Side-chain replacements in a minibinder against a Bacillus DUF3846 protein

The binder covered a surface of the target, a DUF3846 domain-containing protein from Bacillus, made up of a largely hydrophobic strand segment, neighbouring loops and parts of nearby helices. The binder itself had 70 residues, arranged as two helices joined by a loop.

Target sequence: MSETIRLIQIDGKTAYIKEVPNTLESLKDLIGGGYLESFPFGFGFIGLCDEDGLMKELPKNPLGIAGLMIVSKYDSTRHGELGSLTDEDIEQIQSLIVQKGIHFLK

Starting binder sequence: MSARKRALLAAALEEIKMFMSFNAAFNKKHKGHTKRRKGEDDDDDDAEFSSLLRRMYNFLEFFFDLLENQ

Predicted structure:
């Protein structure tokens, strides 16, 4: 049984809070099924997106990322793993992305 | 260089350091589930290097823009 993690999915100008199994398959589904590419987001957060999003000409979001993206964080106890976002993390990410016109759907 | 600019540079370097460490471990653990490249070893190194530079460049623009707007 895979544990779940809480993360943010950004689709264009809309952000969603998702809880998914902490598996590569679940992460790939959230970005539309392609190969994952990671990038730094800042403040201890990490971004994930489709590695080929530019080649596929997927629409860019206000952060300049082609296609769907994920915001998550580094797990402090397991190197190379994603950790679950806390309520405080989500509030911090909201404050960062709202500056670019991205808002949570809710 | 001012103390504020030194602090911003130090913060950006720490973010890049954390990312590079994570990226190496994540790719190693998930080998075969990230992009598979059918090329010469030289071509794979150049593409990987170019990809990392693009990601770090995009991060620096984003990170400094956010910090200057606070």
């Amino acid at each position: 049984m895979s544990e779940t993690i809480r993360l943010i999915q950004i689709d264009g100008k809309t952000a969603y809070i998702k809880e998914v199994p902490n598996t590569l398959e679940s992460l790939k589904d959230l970005i539309g099924g392609g190969y994952l590419e990671s990038f730094p987001f800042g403040f201890g957060f990490i971004g994930l997106c489709d590695e080929d999003g530019l080649m596929k000409e997927l629409p860019k979001n206000p952060l300049g990322i082609a296609g769907l993206m994920i915001v998550s964080k580094y797990d402090s106890t397991r190197h190379g793993e994603l950790g679950s976002l806390t309520d405080e993390d989500i509030e911090q990410i909201q404050s960062l992305i709202v500056q670019k016109g991205i808002h949570f759907l809710k | 260089m001012s103390a504020r600019k030194r602090a911003l540079l130090a913060a950006a370097l720490e973010e890049i350091k954390m990312f590079m460490s994570f990226n190496a471990a994540f790719n190693k653990k998930h080998k075969g589930h990230t992009k598979r490249r059918k090329g010469e070893d030289d071509d794979d190194d150049d593409a990987e290097f170019s990809s990392l530079l693009r990601r770090m460049y995009n991060f620096l623009e984003f990170f400094f823009d956010l910090l200057e707007n606070q």

The binder's first helix lay across target Ser38 to Phe43 and reached target Tyr74 to Leu82. Its second helix ran from target Glu37 towards Leu96 and Lys100, and its loop touched target Leu24 and Glu51. All structures and changes in binding were computed, with no laboratory measurement. Each variant was made by replacing binder residues in the baseline, the best design up to that point.

1. Carrying serine 21 to aspartate, the binder was predicted to bind about as well as the baseline. Ser21, in the first helix, had hydrogen-bonded to target His79, whereas Asp21 only grazed it. That bond therefore seemed to contribute little, and the starting design remained the baseline.

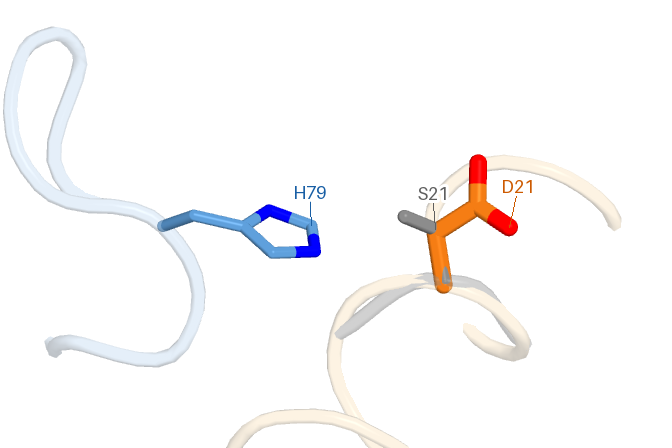
Serine 21 to aspartate beside target His79, with the old side chain in gray, the new one in orange and target residues in blue. Here and below, any dashes link polar atoms that lie close in one sampled model; the description keeps to bonds found in a majority of the models.

2. The predicted affinity of the variant with arginine 54 to glutamine and phenylalanine 63 to lysine came out behind the baseline. In the second helix, Arg54 had formed a salt bridge with target Glu37, and Phe63 had rested on target Gly42 and Phe43. The variant could not be placed reliably, so its contacts were unknown. Losing a charge pair or putting a charge against a nonpolar patch could each have been costly. Neither replacement was kept.

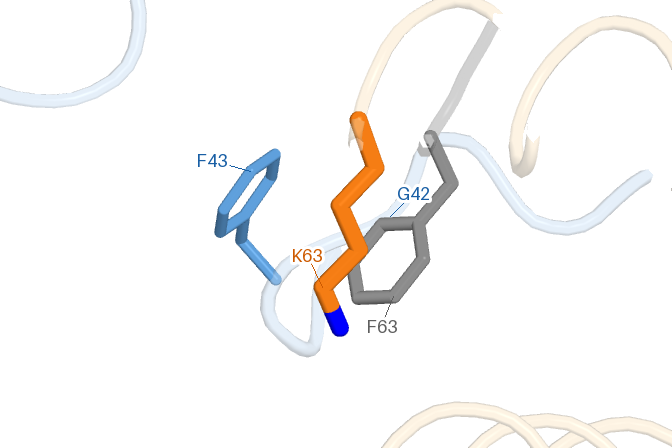
Phenylalanine 63 to lysine, with target Gly42 and Phe43.

3. Following phenylalanine 19 to tryptophan and leucine 66 to valine, the modelled complex was more stable. Trp19, in the first helix, preserved the packing against target Ser38, Phe39, Pro40 and Ile46 and added a hydrogen bond to Ser38. An indole can do both because its broad ring carries an NH donor. Val66, in the second helix, stayed on target Leu96 and exchanged Gln99 for Phe43. Their contributions could not be separated, and both entered the baseline.

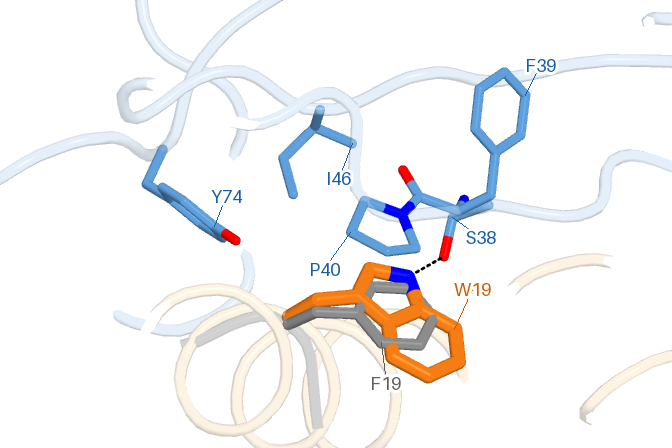
Phenylalanine 19 to tryptophan, with target Ser38, Phe39, Pro40, Ile46 and Tyr74.

4. For tryptophan 19 to isoleucine, the computed result was a large loss of binding relative to the baseline. Ile19 touched the same strand residues but lost the hydrogen bond to target Ser38 and the backbone bond to target Tyr74. Binder Arg54 also lost its salt bridge to target Glu37. A smaller, branched side chain apparently could not stand in for an aromatic ring here, and Trp19 stayed.

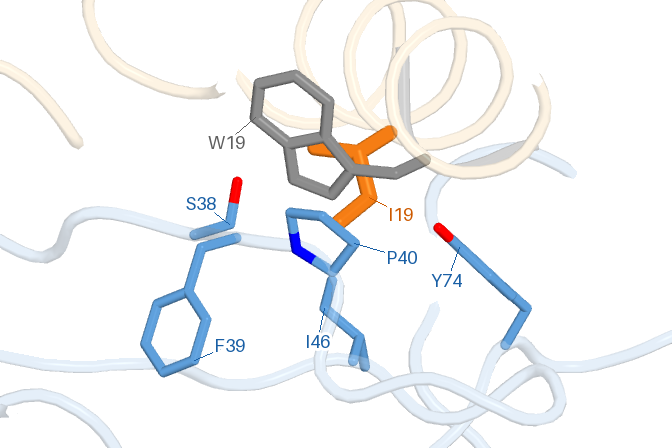
Tryptophan 19 to isoleucine, with target Ser38, Phe39, Pro40, Ile46 and Tyr74.

5. Following glutamate 15 to aspartate and histidine 33 to threonine, the complex showed impaired binding in the prediction. Glu15, in the first helix, had lain against target Gly42 and hydrogen-bonded to the backbone of target Phe43. Asp15 kept these contacts and added a bond to target Gly44, while Thr33, in the loop, largely let go of target Leu24. Binder Ser21 lost its bonds to target His79. The shorter acid may have shifted the helix, but the paired change left the cause open. Both were discarded.

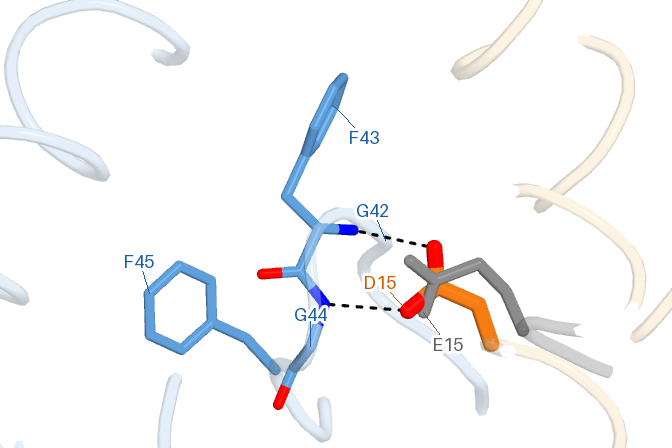
Glutamate 15 to aspartate, with target Gly42, Phe43, Gly44 and Phe45.

6. Introducing methionine 18 to isoleucine gave no appreciable shift in predicted binding. Either hydrophobic side chain could sit against target Tyr74 from the first helix. The bonds from binder Trp19 to target Tyr74 and from binder Ser21 to target His79 disappeared, suggesting that their loss alone need not be costly. Met18 was retained.

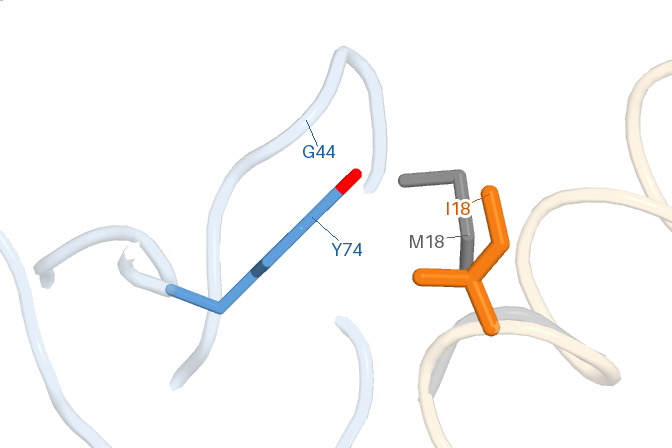
Methionine 18 to isoleucine, with target Gly44 and Tyr74.

7. Carrying glutamate 15 to asparagine and phenylalanine 62 to tyrosine, the binder was predicted to bind worse than the baseline. Asn15 hydrogen-bonded to the target backbone from Gly42 to Gly44. Tyr62, in the second helix, kept the contacts with target Leu63 and Lys100 but lost the one with Phe41. The extra hydrogen bonds brought no net benefit, although either replacement could have caused the decline. Neither was carried forward.

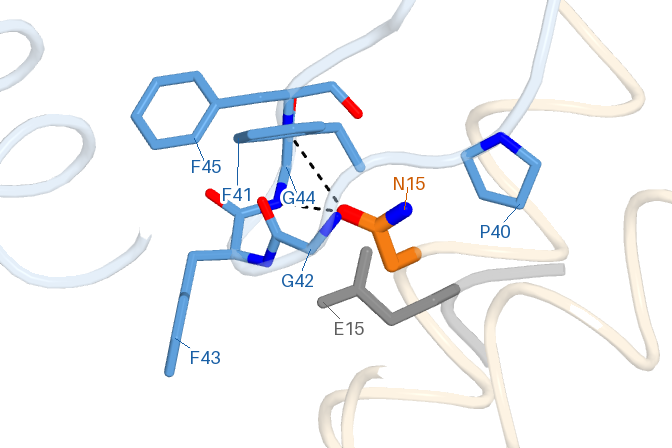
Glutamate 15 to asparagine, with target Pro40 through Phe45.

8. The computed affinity of the glutamate 15 to alanine variant came out behind the baseline. Ala15 scarcely reached target Gly42 to Gly44, and its methyl group could not hydrogen-bond to their backbone. As a lone replacement, it indicated that the glutamate side chain was useful, probably by accepting a bond from a backbone NH. Glu15 stayed.

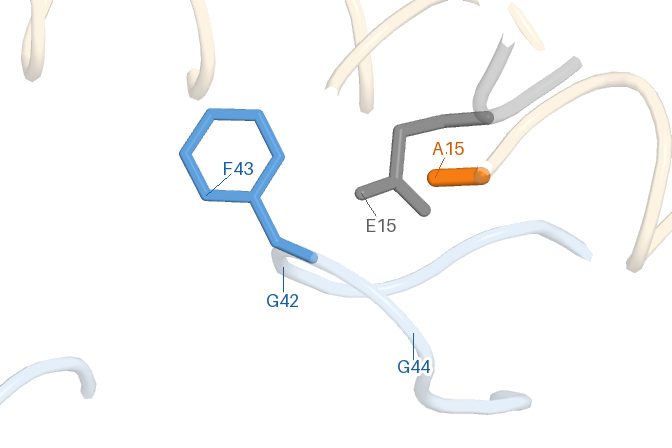
Glutamate 15 to alanine, with target Gly42, Phe43 and Gly44.

9. Following lysine 31 to proline, threonine 34 to serine, aspartate 46 to glutamate and phenylalanine 62 to tryptophan, the modelled complex was more stable. Trp62 kept the packing on target Phe41, Leu63 and Lys100, reached Leu96, and hydrogen-bonded to the Phe41 backbone. In the loop, Thr34 had only brushed target Tyr35, whereas Ser34 bonded to target Glu51. Binder Ala33 was not yet present; the histidine at that position gained a backbone bond to target Leu36, and binder Arg36 paired with target Glu37. Positions 31 (loop) and 46 (second helix) made no lasting contact before or after. The larger ring and a better-seated loop were both plausible explanations, and all four replacements joined the baseline.

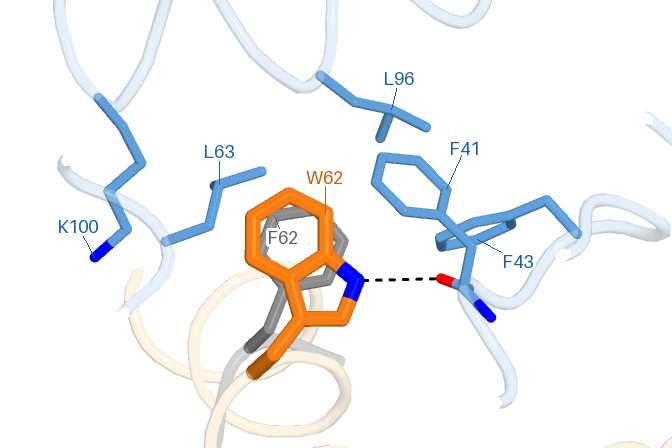
Phenylalanine 62 to tryptophan, with target Phe41, Phe43, Leu63, Leu96 and Lys100.

10. For glutamate 15 to lysine with alanine 25 to valine, the predicted result was a large loss of binding. Lys15 leaned on target Phe43 but lost the backbone hydrogen bond, as expected of a side chain that cannot accept one. Val25, further along the first helix, touched target Gly80 instead of His79. The charge reversal, the added bulk or both could have been responsible, and the baseline stood.

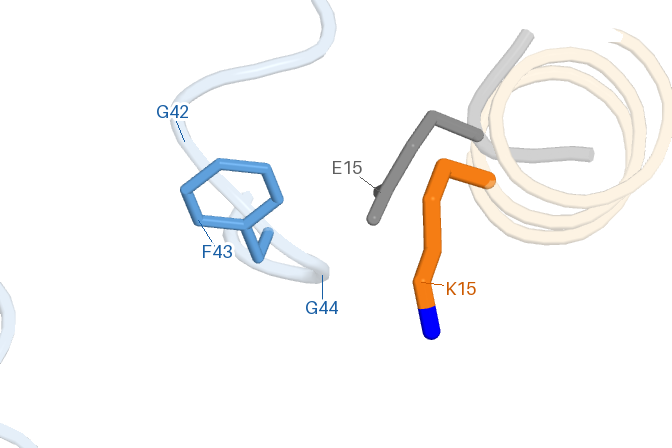
Glutamate 15 to lysine, with target Gly42, Phe43 and Gly44.

11. Following phenylalanine 22 to leucine and arginine 55 to threonine, the complex showed severely impaired binding in the model. Phe22, in the first helix, had nestled among target Ile46, Tyr74, Gly80, Glu81 and Leu82, but Leu22 touched only Tyr74. Thr55, in the second helix, still contacted target Glu37 and Phe39 but lacked arginine's salt bridge to Glu37 and its bond to the Ser38 backbone. Both smaller residues gave up interactions, so the loss could not be assigned to one. Neither was kept.

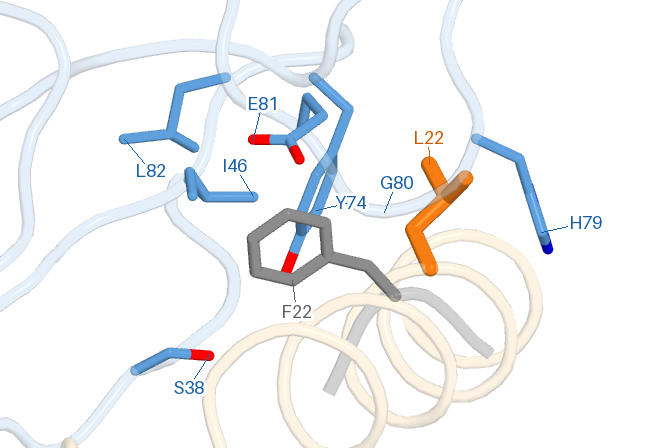
Phenylalanine 22 to leucine, with target Ser38, Ile46, Tyr74 and His79 through Leu82.

12. Introducing phenylalanine 22 to alanine, phenylalanine 26 to isoleucine, lysine 29 to asparagine and arginine 54 to alanine gave a decline in predicted binding. Ala22 retained only target Ile46 and Tyr74, and position 26, also in the first helix, made little contact with either side chain. Asn29 kept a bond to the target His79 backbone but lost the salt bridge to Glu81, and Ala54 lost the one to target Glu37. Reduced packing and charge pairing fitted a decline, but the contacts did not explain why it was milder than in variant 11. The baseline was unchanged.

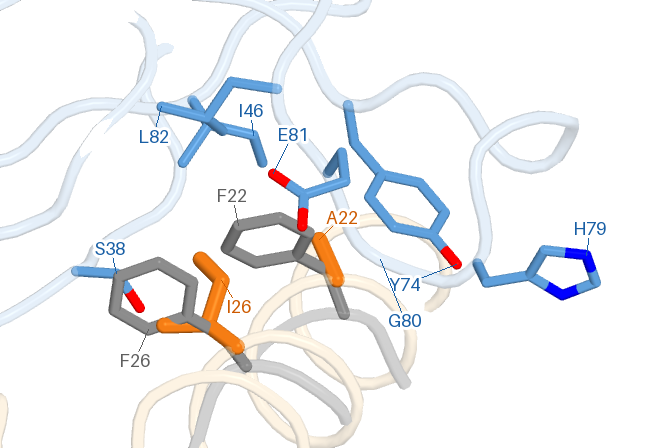
Phenylalanine 22 to alanine and phenylalanine 26 to isoleucine, with target Ser38, Ile46, Tyr74 and His79 through Leu82.

13. Carrying histidine 33 to alanine, the binder was predicted to bind better than the baseline. Ala33 gave up histidine's packing on target Leu24 and Leu36 but kept the backbone-to-backbone bond with Leu36. New bonds joined the binder Gly32 backbone to target Lys28 and binder Trp19 to the target Ser38 backbone, while binder Phe26 settled against target Leu27. Removing the ring may have let the loop and helix seat more comfortably. This variant became the baseline.

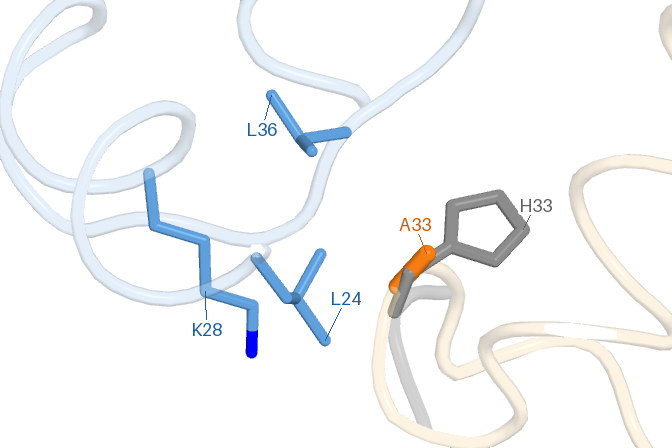
Histidine 33 to alanine, with target Leu24, Lys28 and Leu36.

14. The predicted affinity of the phenylalanine 59 to glutamine variant came out far behind the baseline. From the second helix, Phe59 had covered target Pro40, Phe41 and Gly42, whereas Gln59 touched only Phe39. A flexible polar amide was probably a poor substitute for a flat ring on this nonpolar stretch, and Phe59 stayed.

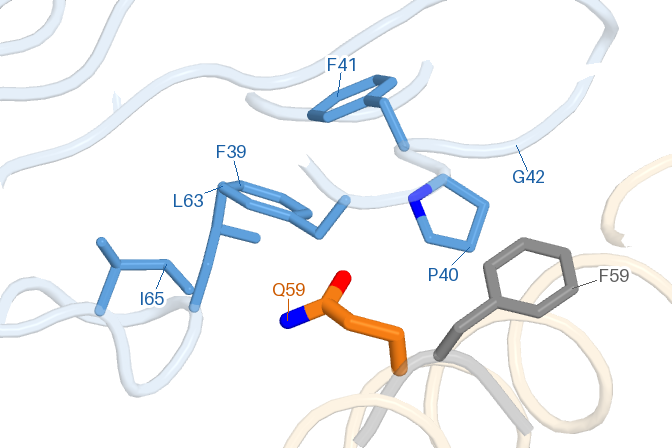
Phenylalanine 59 to glutamine, with target Phe39 through Gly42, Leu63 and Ile65.

15. Following leucine 67 to methionine, the modelled complex was about equally stable. Both residues lay against target Phe43 from the end of the second helix, suggesting that similar hydrophobic side chains were interchangeable there. Leu67 was retained.

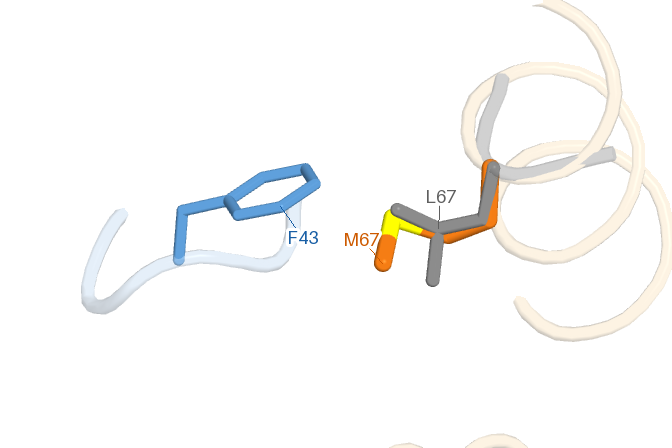
Leucine 67 to methionine, with target Phe43.

16. For serine 21 to aspartate, phenylalanine 22 to leucine, alanine 33 to asparagine and valine 66 to glutamine together, the computed result was a large loss of binding. Leu22 touched only target Tyr74 and His79, and binder Trp19 lost contact with target Ile46. Asp21 still bonded to target His79, Asn33 packed against target Leu24 and Leu36, and Gln66 brought a polar group to target Phe43 and Leu96. Asp21 had been tolerated earlier and Leu22 had featured in another large loss, so position 22 was a likely contributor, though never tested alone. None was adopted.

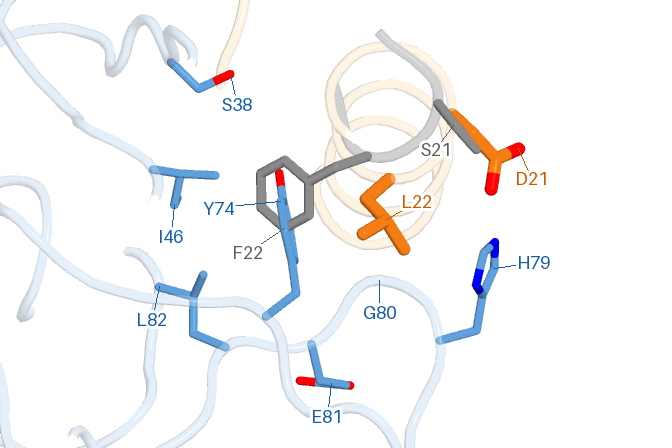
Phenylalanine 22 to leucine and serine 21 to aspartate, with target Ser38, Ile46, Tyr74 and His79 through Leu82.

Variant 13 was the best design overall, with a confidently modelled interface and far better predicted binding than the start. Its replacements were Trp19, Pro31, Ala33, Ser34, Glu46, Trp62 and Val66.

Final binder sequence: MSARKRALLAAALEEIKMWMSFNAAFNKKHPGASKRRKGEDDDDDEAEFSSLLRRMYNFLEWFFDVLENQ

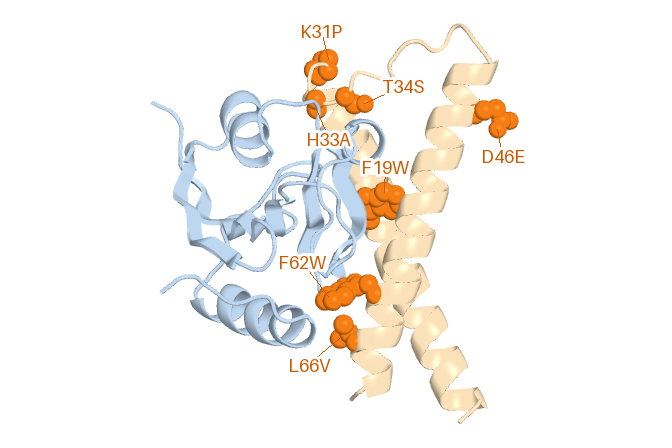
The final complex, with the target in pale blue, the binder in pale orange and the side chains that differ from the start as orange spheres.

The predictions favored aromatic binder residues along the target's Ser38 to Phe43 segment, most clearly tryptophan over isoleucine at 19 and phenylalanine over glutamine at 59. Trp62, Phe63 and Phe22, the last facing target Ile46 and Tyr74 to Leu82, were supported only by combined replacements. Glutamate was preferred at binder position 15, beside the target Phe43 backbone, and alanine at 33, where the loop paired with target Leu36. Binder Lys29, Arg54 and Arg55 complemented target Glu81 and Glu37, though their separate worth was untested. Binder positions 18 and 67 tolerated another hydrophobic residue, and 21 tolerated aspartate. The changes to avoid, on these predictions, were exchanging the central rings for smaller or polar side chains, replacing Glu15 and stripping away the salt bridges.